# Editing a nanobody against a VOC domain protein

Target, a VOC domain-containing protein from Rhodospirillales: MRMDHTTLQTNHLEETKNFFCEVLELHPGDRPPFDFPGYWLYNQIDKHPIIHLIGTEEKIGNNTGALHHLAYLGDPERYNEFDARISVMAWAQDRRIVPESGIRQIFVTGPHNIYVELNFPEAA

Starting nanobody (VHH): EVQLVESGGGLVQAGESLRLSCAASGSLSGLNWMGWYRQPPGKQREGVAAIASNGFEGYAESVKGRFAISKANAKNTVYLQMNSLRPEDTAVYYCKVQIETDSYWGQGTQVTVSS

Predicted structure:
């Protein structure tokens, strides 16, 4: 089994789309003509939408329950680009280095307290 | 150590342009990125624009299309071109340099945009 996608509901569809697109370098693309608003978000590596957003007027709140965060693997050579771009965003954020392995991490909190981790494996 | 000197701030009318400069002294070996932050009156400091060592640019949503960041590597200088200025762009603008895990900040330069 491989992960196909994550589906998220949101009261803030445009803001949530912008969050994922800007933080993860995703882009909205082709989506079946559902009768509800949403986006399918694609990365440039796969021609497959890894994030599905569903717009709703129901209050979603800021409690993600047992889902603590989502983690994504970045190209280690692109850490400085992501660090620079994310550092000027208004989203709450943090930087960490995993002990021993030296993996550089960027954590970003988006709408509904969606917590996202970007991992950049380090070649020392 | 790296020291940063900002210049180019001032008073302008809405719709006008202004260019900020930040000269870095000392070694920029290991530079990750350079950038600009601002602190509007009565608000927390917020990011404006950043440029990575390889030239990749990032912008805050509120300034996209109006502001442009650039750098002159030979002079260790980063610039912020601010076009179509609005009263809400009024702030103290700070230069920031990130070298590995170390952050360096300038003293700030005041930008005031009158209506």
């Amino acid at each position: 089994m491989r992960m196909d996608h994550t589906t998220l509901q949101t009261n803030h569809l445009e803001e949530t789309k912008n969050f994922f697109c800007e933080v993860l370098e995703l882009h909205p693309g082709d989506r079946p003509p559902f009768d509800f608003p949403g986006y399918w978000l694609y990365n440039q590596i796969d021609k497959h939408p890894i994030i599905h957003l569903i717009g709703t007027e129901e209050k979603i709140g800021n409690n993600t329950g047992a889902l603590h965060h989502l983690a994504y693997l970045g190209d280690p050579e692109r850490y400085n680009e992501f660090d620079a771009r994310i550092s000027v965003m208004a989203w709450a954020q943090d930087r960490r280095i995993v002990p021993e392995s030296g993996i550089r991490q960027i954590f970003v909190t988006g709408p509904h307290n969606i917590y996202v981790e970007l991992n950049f494996p380090e070649a020392a | 150590e790296v020291q940063l000197v900002e210049s180019g701030g001032g008073l302008v009318q809405a719709g006008e342009s202004l260019r900020l400069s930040c000269a870095a002294s000392g070694s920029l070996s290991g530079l990750n990125w350079m950038g600009w932050y601002r602190q509007p009156p009565g608000k927390q400091r917020e990011g404006v624009a950043a440029i990575a060592s390889n030239g990749f640019e990032g912008y805050a949503e509120s300034v996209k299309g109006r502001f442009a960041i650039s750098k002159a590597n030979a002079k260790n200088t980063v610039y912020l071109q601010m076009n179509s200025l609005r009263p809400e762009d009024t702030a103290v603008y700070y230069c920031k340099v990130q070298i590995e895990t170390d952050s360096y900040w300038g003293q700030g330069t005041q930008v005031t945009v009158s209506s």

The target site combines a helical stretch, from Y79 to V88, with strand residues R95, R96, I97 and R104. Numbering is sequential along each chain.

In the starting binder, CDR1 places N32 against target N80, while W33 hydrogen-bonds to target D83 and covers A84 and S87. From CDR2, A50, N54 and F56 meet target A84, E81 and R85. Framework Y37 hydrogen-bonds to the backbone of target S87.

All structures and changes in binding here are computed, not measured. Each variant edits the baseline, the best binder so far, and is compared with it.

## 1. N32Y

N32Y, in CDR1, is predicted to bind better and becomes the baseline. Packing against target N80 gives way to a backbone hydrogen bond with it. Binder L31 also gains contact with target N80, and binder Y37 with target V88, so the benefit may come from how the binder settles.

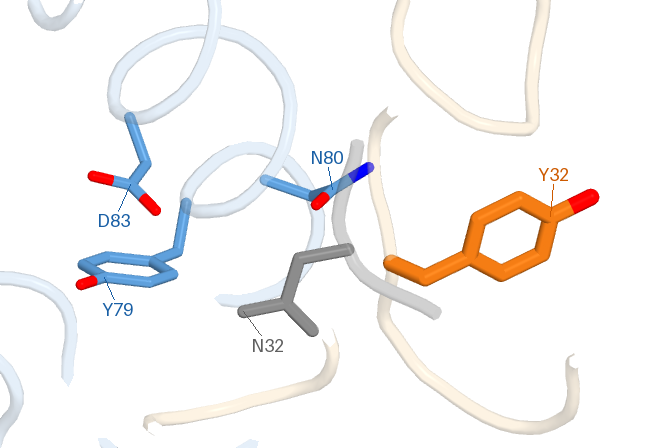
N32Y beside target Y79, N80 and D83, with the old side chain gray, the new one orange and target residues blue. In every panel, a dashed line is a polar contact in that particular model; a bond that most other predictions lack is treated as absent in the text.

## 2. N54S

With N54S in CDR2, predicted binding is greatly reduced. Asparagine touches and hydrogen-bonds to target E81, whereas the variant cannot be placed reliably. Serine may be too short to substitute for the amide.

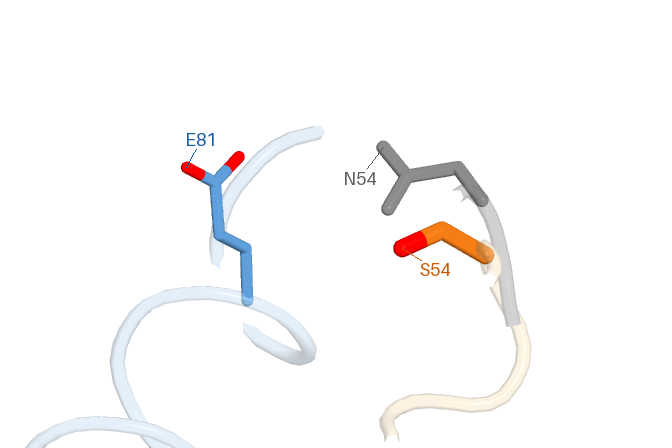
N54S beside target E81.

## 3. L31W

The CDR1 edit L31W is computed to be strongly unfavorable. Leucine rests against target N80, and with tryptophan no dependable complex emerges. The large, rigid ring may fit this spot poorly.

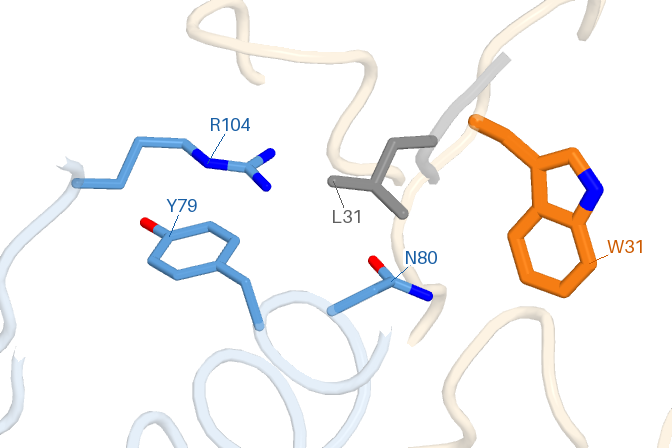
L31W laid onto the baseline pose, with target Y79, N80 and R104.

## 4. L31R/F56S

L31R/F56S is predicted to bind far worse, leaving the binder's position uncertain. It puts a charge where leucine meets target N80 and removes the CDR2 ring lying against target E81 and R85. Either edit could be responsible.

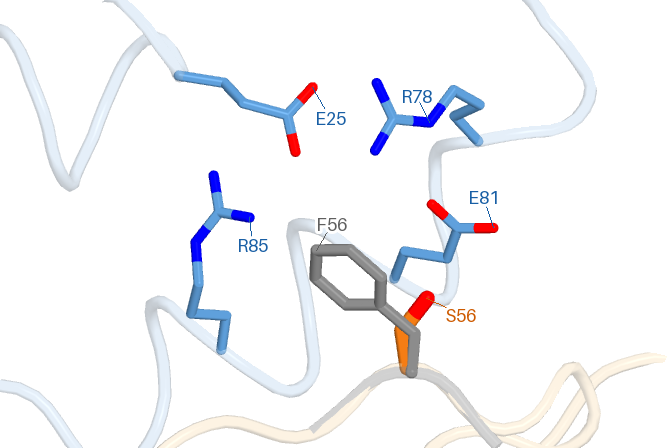
F56S laid onto the baseline pose, with target E25, R78, E81 and R85.

## 5. T101N

The modelled interface deteriorates sharply with T101N in CDR3, and no convincing arrangement remains. Threonine only grazes target I97, so the contacts do not explain a loss this large.

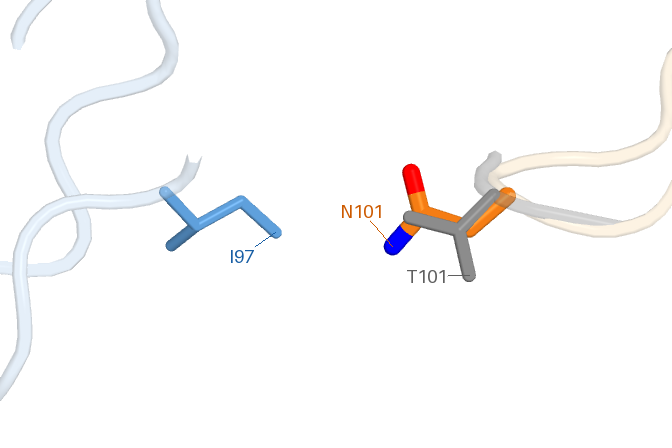
T101N beside target I97.

## 6. N54D

N54D is predicted to diminish binding greatly, and the binder no longer docks reliably. Aspartate keeps asparagine's size but cannot donate a side-chain hydrogen bond to target E81, and its negative charge probably repels that glutamate.

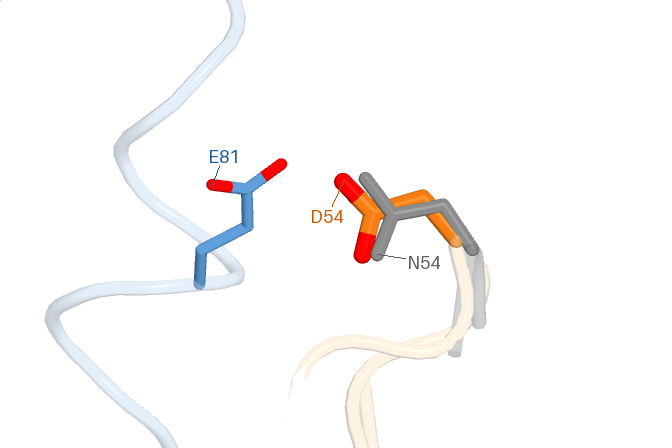
N54D laid onto the baseline pose, with target E81.

## 7. G58D/Q98R

Predicted binding is much reduced by G58D/Q98R, with no trustworthy placement. In the baseline, G58 of CDR2 brushes target R85 and V88, and Q98 of CDR3 brushes target D83. Both new charges look complementary to those neighbors, but added bulk at either position may outweigh the attraction.

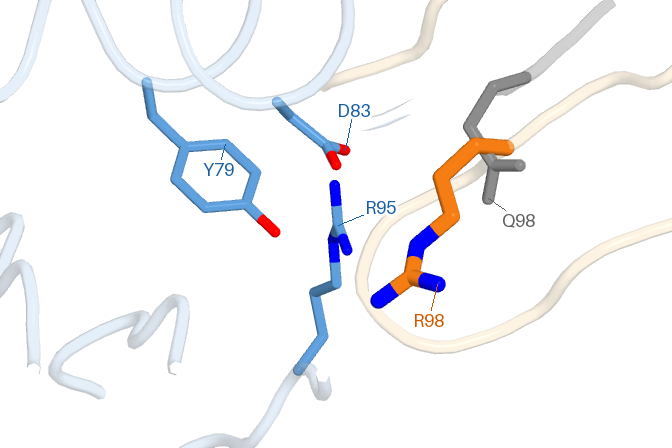
Q98R beside target Y79, D83 and R95.

## 8. Y32N/N54D

Y32N/N54D is computed to be highly unfavorable and yields no well-defined complex. It removes the tyrosine whose backbone bonds to target N80 and again sets an acid by target E81. N54D alone has a similar outcome, so the reversal's share is unclear.

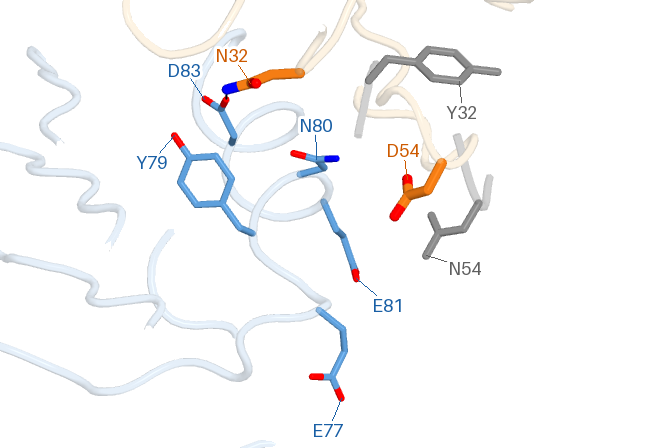
Y32N/N54D with target E77, Y79, N80, E81 and D83.

## 9. G58R

G58R is predicted to bind much worse, and its orientation is unresolved. Glycine sits just within reach of target R85 and V88. A long, positive side chain could crowd the helix or repel that arginine.

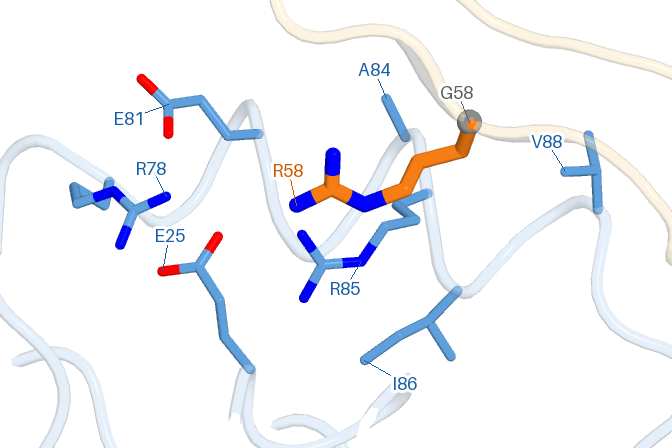
G58R laid onto the baseline pose, with target residues including A84, R85 and V88.

## 10. W33H

W33H, in CDR1, is predicted to boost binding greatly and joins N32Y in the baseline. Histidine keeps tryptophan's contacts with target D83, A84 and S87, including the hydrogen bond to D83, and adds one to S87. Its compact ring can both donate and accept hydrogen bonds, which plausibly suits this polar patch.

Nearby, binder S53 and N54 gain backbone hydrogen bonds to target N80, and binder L31 reaches target R104. Binder Y37 leaves target V88, and binder N54 releases target E81, so that hydrogen bond appears dispensable in this arrangement.

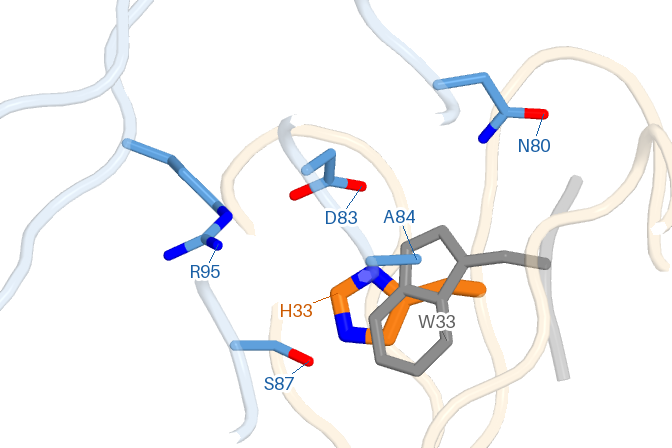
W33H with target N80, D83, A84, S87 and R95.

## 11. L31F

With L31F, predicted binding is reduced. Leucine lies against target N80 and R104, but phenylalanine finds no lasting contact. Binder Y32 gains packing against target Y79 and D83, yet both it and binder S53 lose their backbone bonds to target N80. The bond from binder H33 to target S87 also goes, suggesting that the ring unsettles its neighbors.

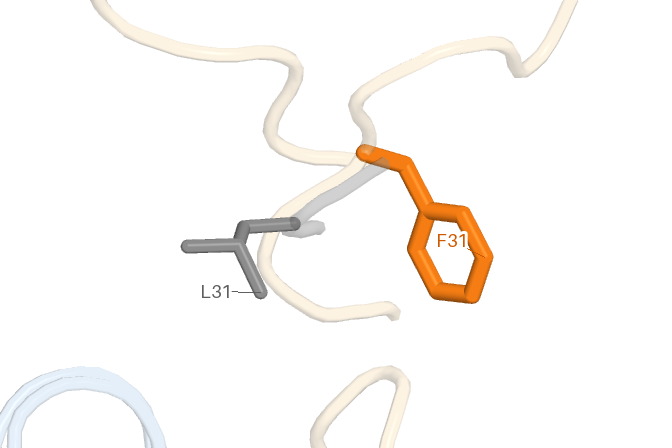
L31F with the old binder laid onto the new pose and no target residue near enough to draw.

## 12. L31W/A52P

The modelled interface deteriorates severely with L31W/A52P. Tryptophan keeps target N80 but trades R104 for E77 and Y79. In CDR2, proline extends alanine's contact with target N80 to E81 and A84. Meanwhile binder F56 loses target R85, and binder Q98 loses target R95. These losses may outweigh the new packing, though neither edit can be singled out.

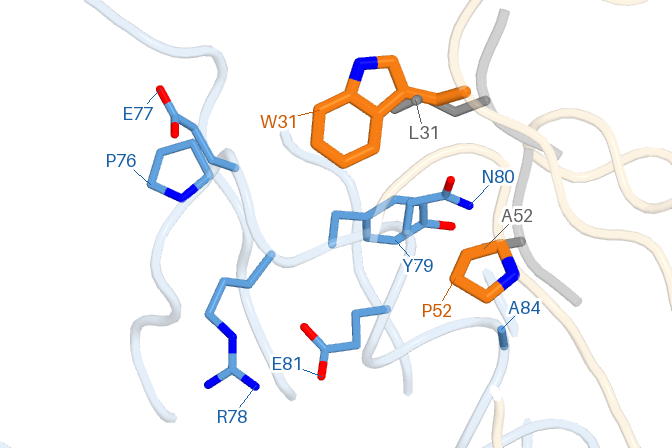
L31W/A52P with target residues including E77, Y79, N80, E81 and A84.

## 13. Y32N/H33Y

Y32N/H33Y is predicted to diminish binding sharply. Tyrosine at 33 covers the same residues as histidine but lacks its hydrogen bonds to target D83 and S87, and binder L31 loses target N80 and R104. New hydrogen bonds, including binder N32 to target D83 and binder N54 to target E81, apparently do not compensate.

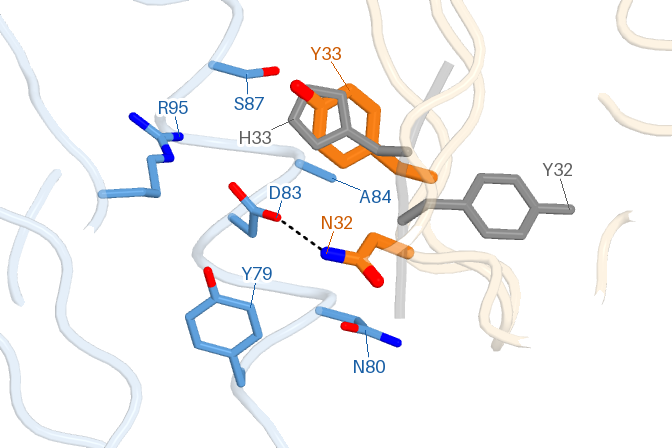
Y32N/H33Y with target residues including N80, D83, A84 and S87.

## 14. A52D

A52D is computed to be very unfavorable, with no credible bound position. Alanine fits against target N80. Aspartate probably brings unwelcome bulk and charge to a helix already carrying E81 and D83.

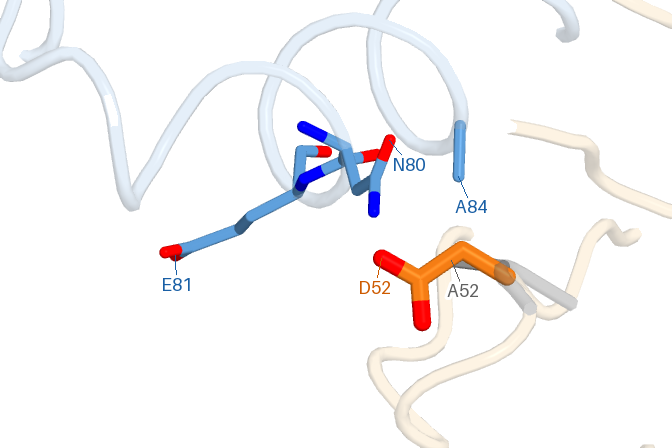
A52D beside target N80, E81 and A84.

## 15. G58A/Y59W

Predicted binding is improved by the CDR2 pair G58A/Y59W, and both edits enter the baseline. Where glycine only skims target V88, alanine rests against target R85. Position 59 stays in marginal contact with target V88. The added methyl group is a plausible cause, but the edits are not tested separately.

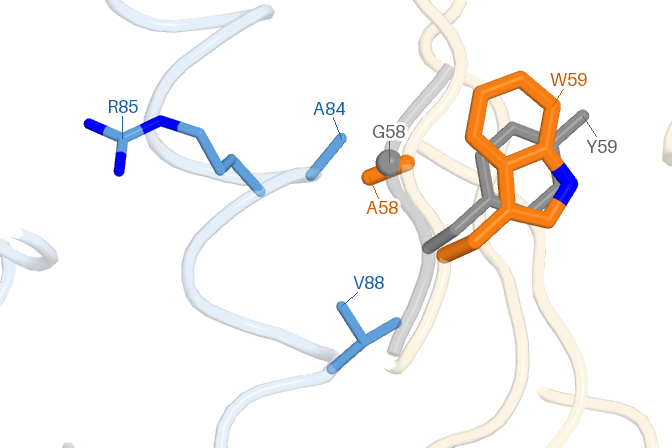
G58A/Y59W with target A84, R85 and V88.

## 16. Q98N

Q98N is predicted to bind worse, so glutamine stays. It lies against target R95, which asparagine hardly reaches. Both carry an amide, so the missing methylene group is the likely explanation.

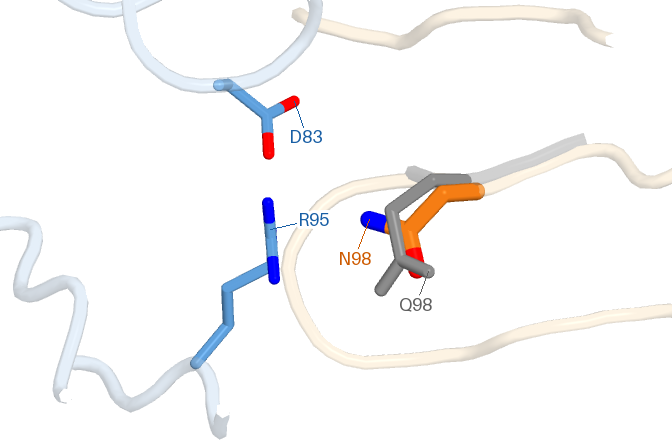
Q98N beside target D83 and R95.

## The resulting design

The best design carries N32Y/W33H/G58A/Y59W. It is predicted to bind far better than the start, with a confidently modelled interface.

Final sequence: EVQLVESGGGLVQAGESLRLSCAASGSLSGLYHMGWYRQPPGKQREGVAAIASNGFEAWAESVKGRFAISKANAKNTVYLQMNSLRPEDTAVYYCKVQIETDSYWGQGTQVTVSS

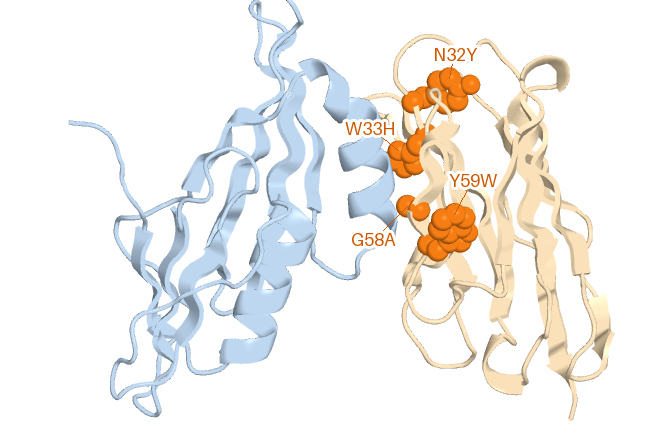
The final complex, with the target pale blue, the binder pale orange and side chains that differ from the start as orange spheres.

## What this target wants from a binder

The predictions favor compact, hydrogen-bonding residues against the target helix. Histidine at binder position 33 engages target D83 and S87. Binder Y32, S53 and N54 make backbone hydrogen bonds with target N80, and framework Y37 bonds to the backbone of target S87.

Around this center, the models favor nonpolar packing: leucine at 31 against target Y79, N80 and R104, alanines at 50, 52 and 58 along the helix, and phenylalanine at 56 across target E81 and R85. CDR3 covers the strands, where Q98 has the length to reach target R95, E100 forms a salt bridge with target R104, and T101 lies along target R95 to I97.

In the binder, the predictions argue against aromatic rings at 31, aspartate at 52 or 54, serine at 54, arginine at 58, and asparagine at 98 or 101.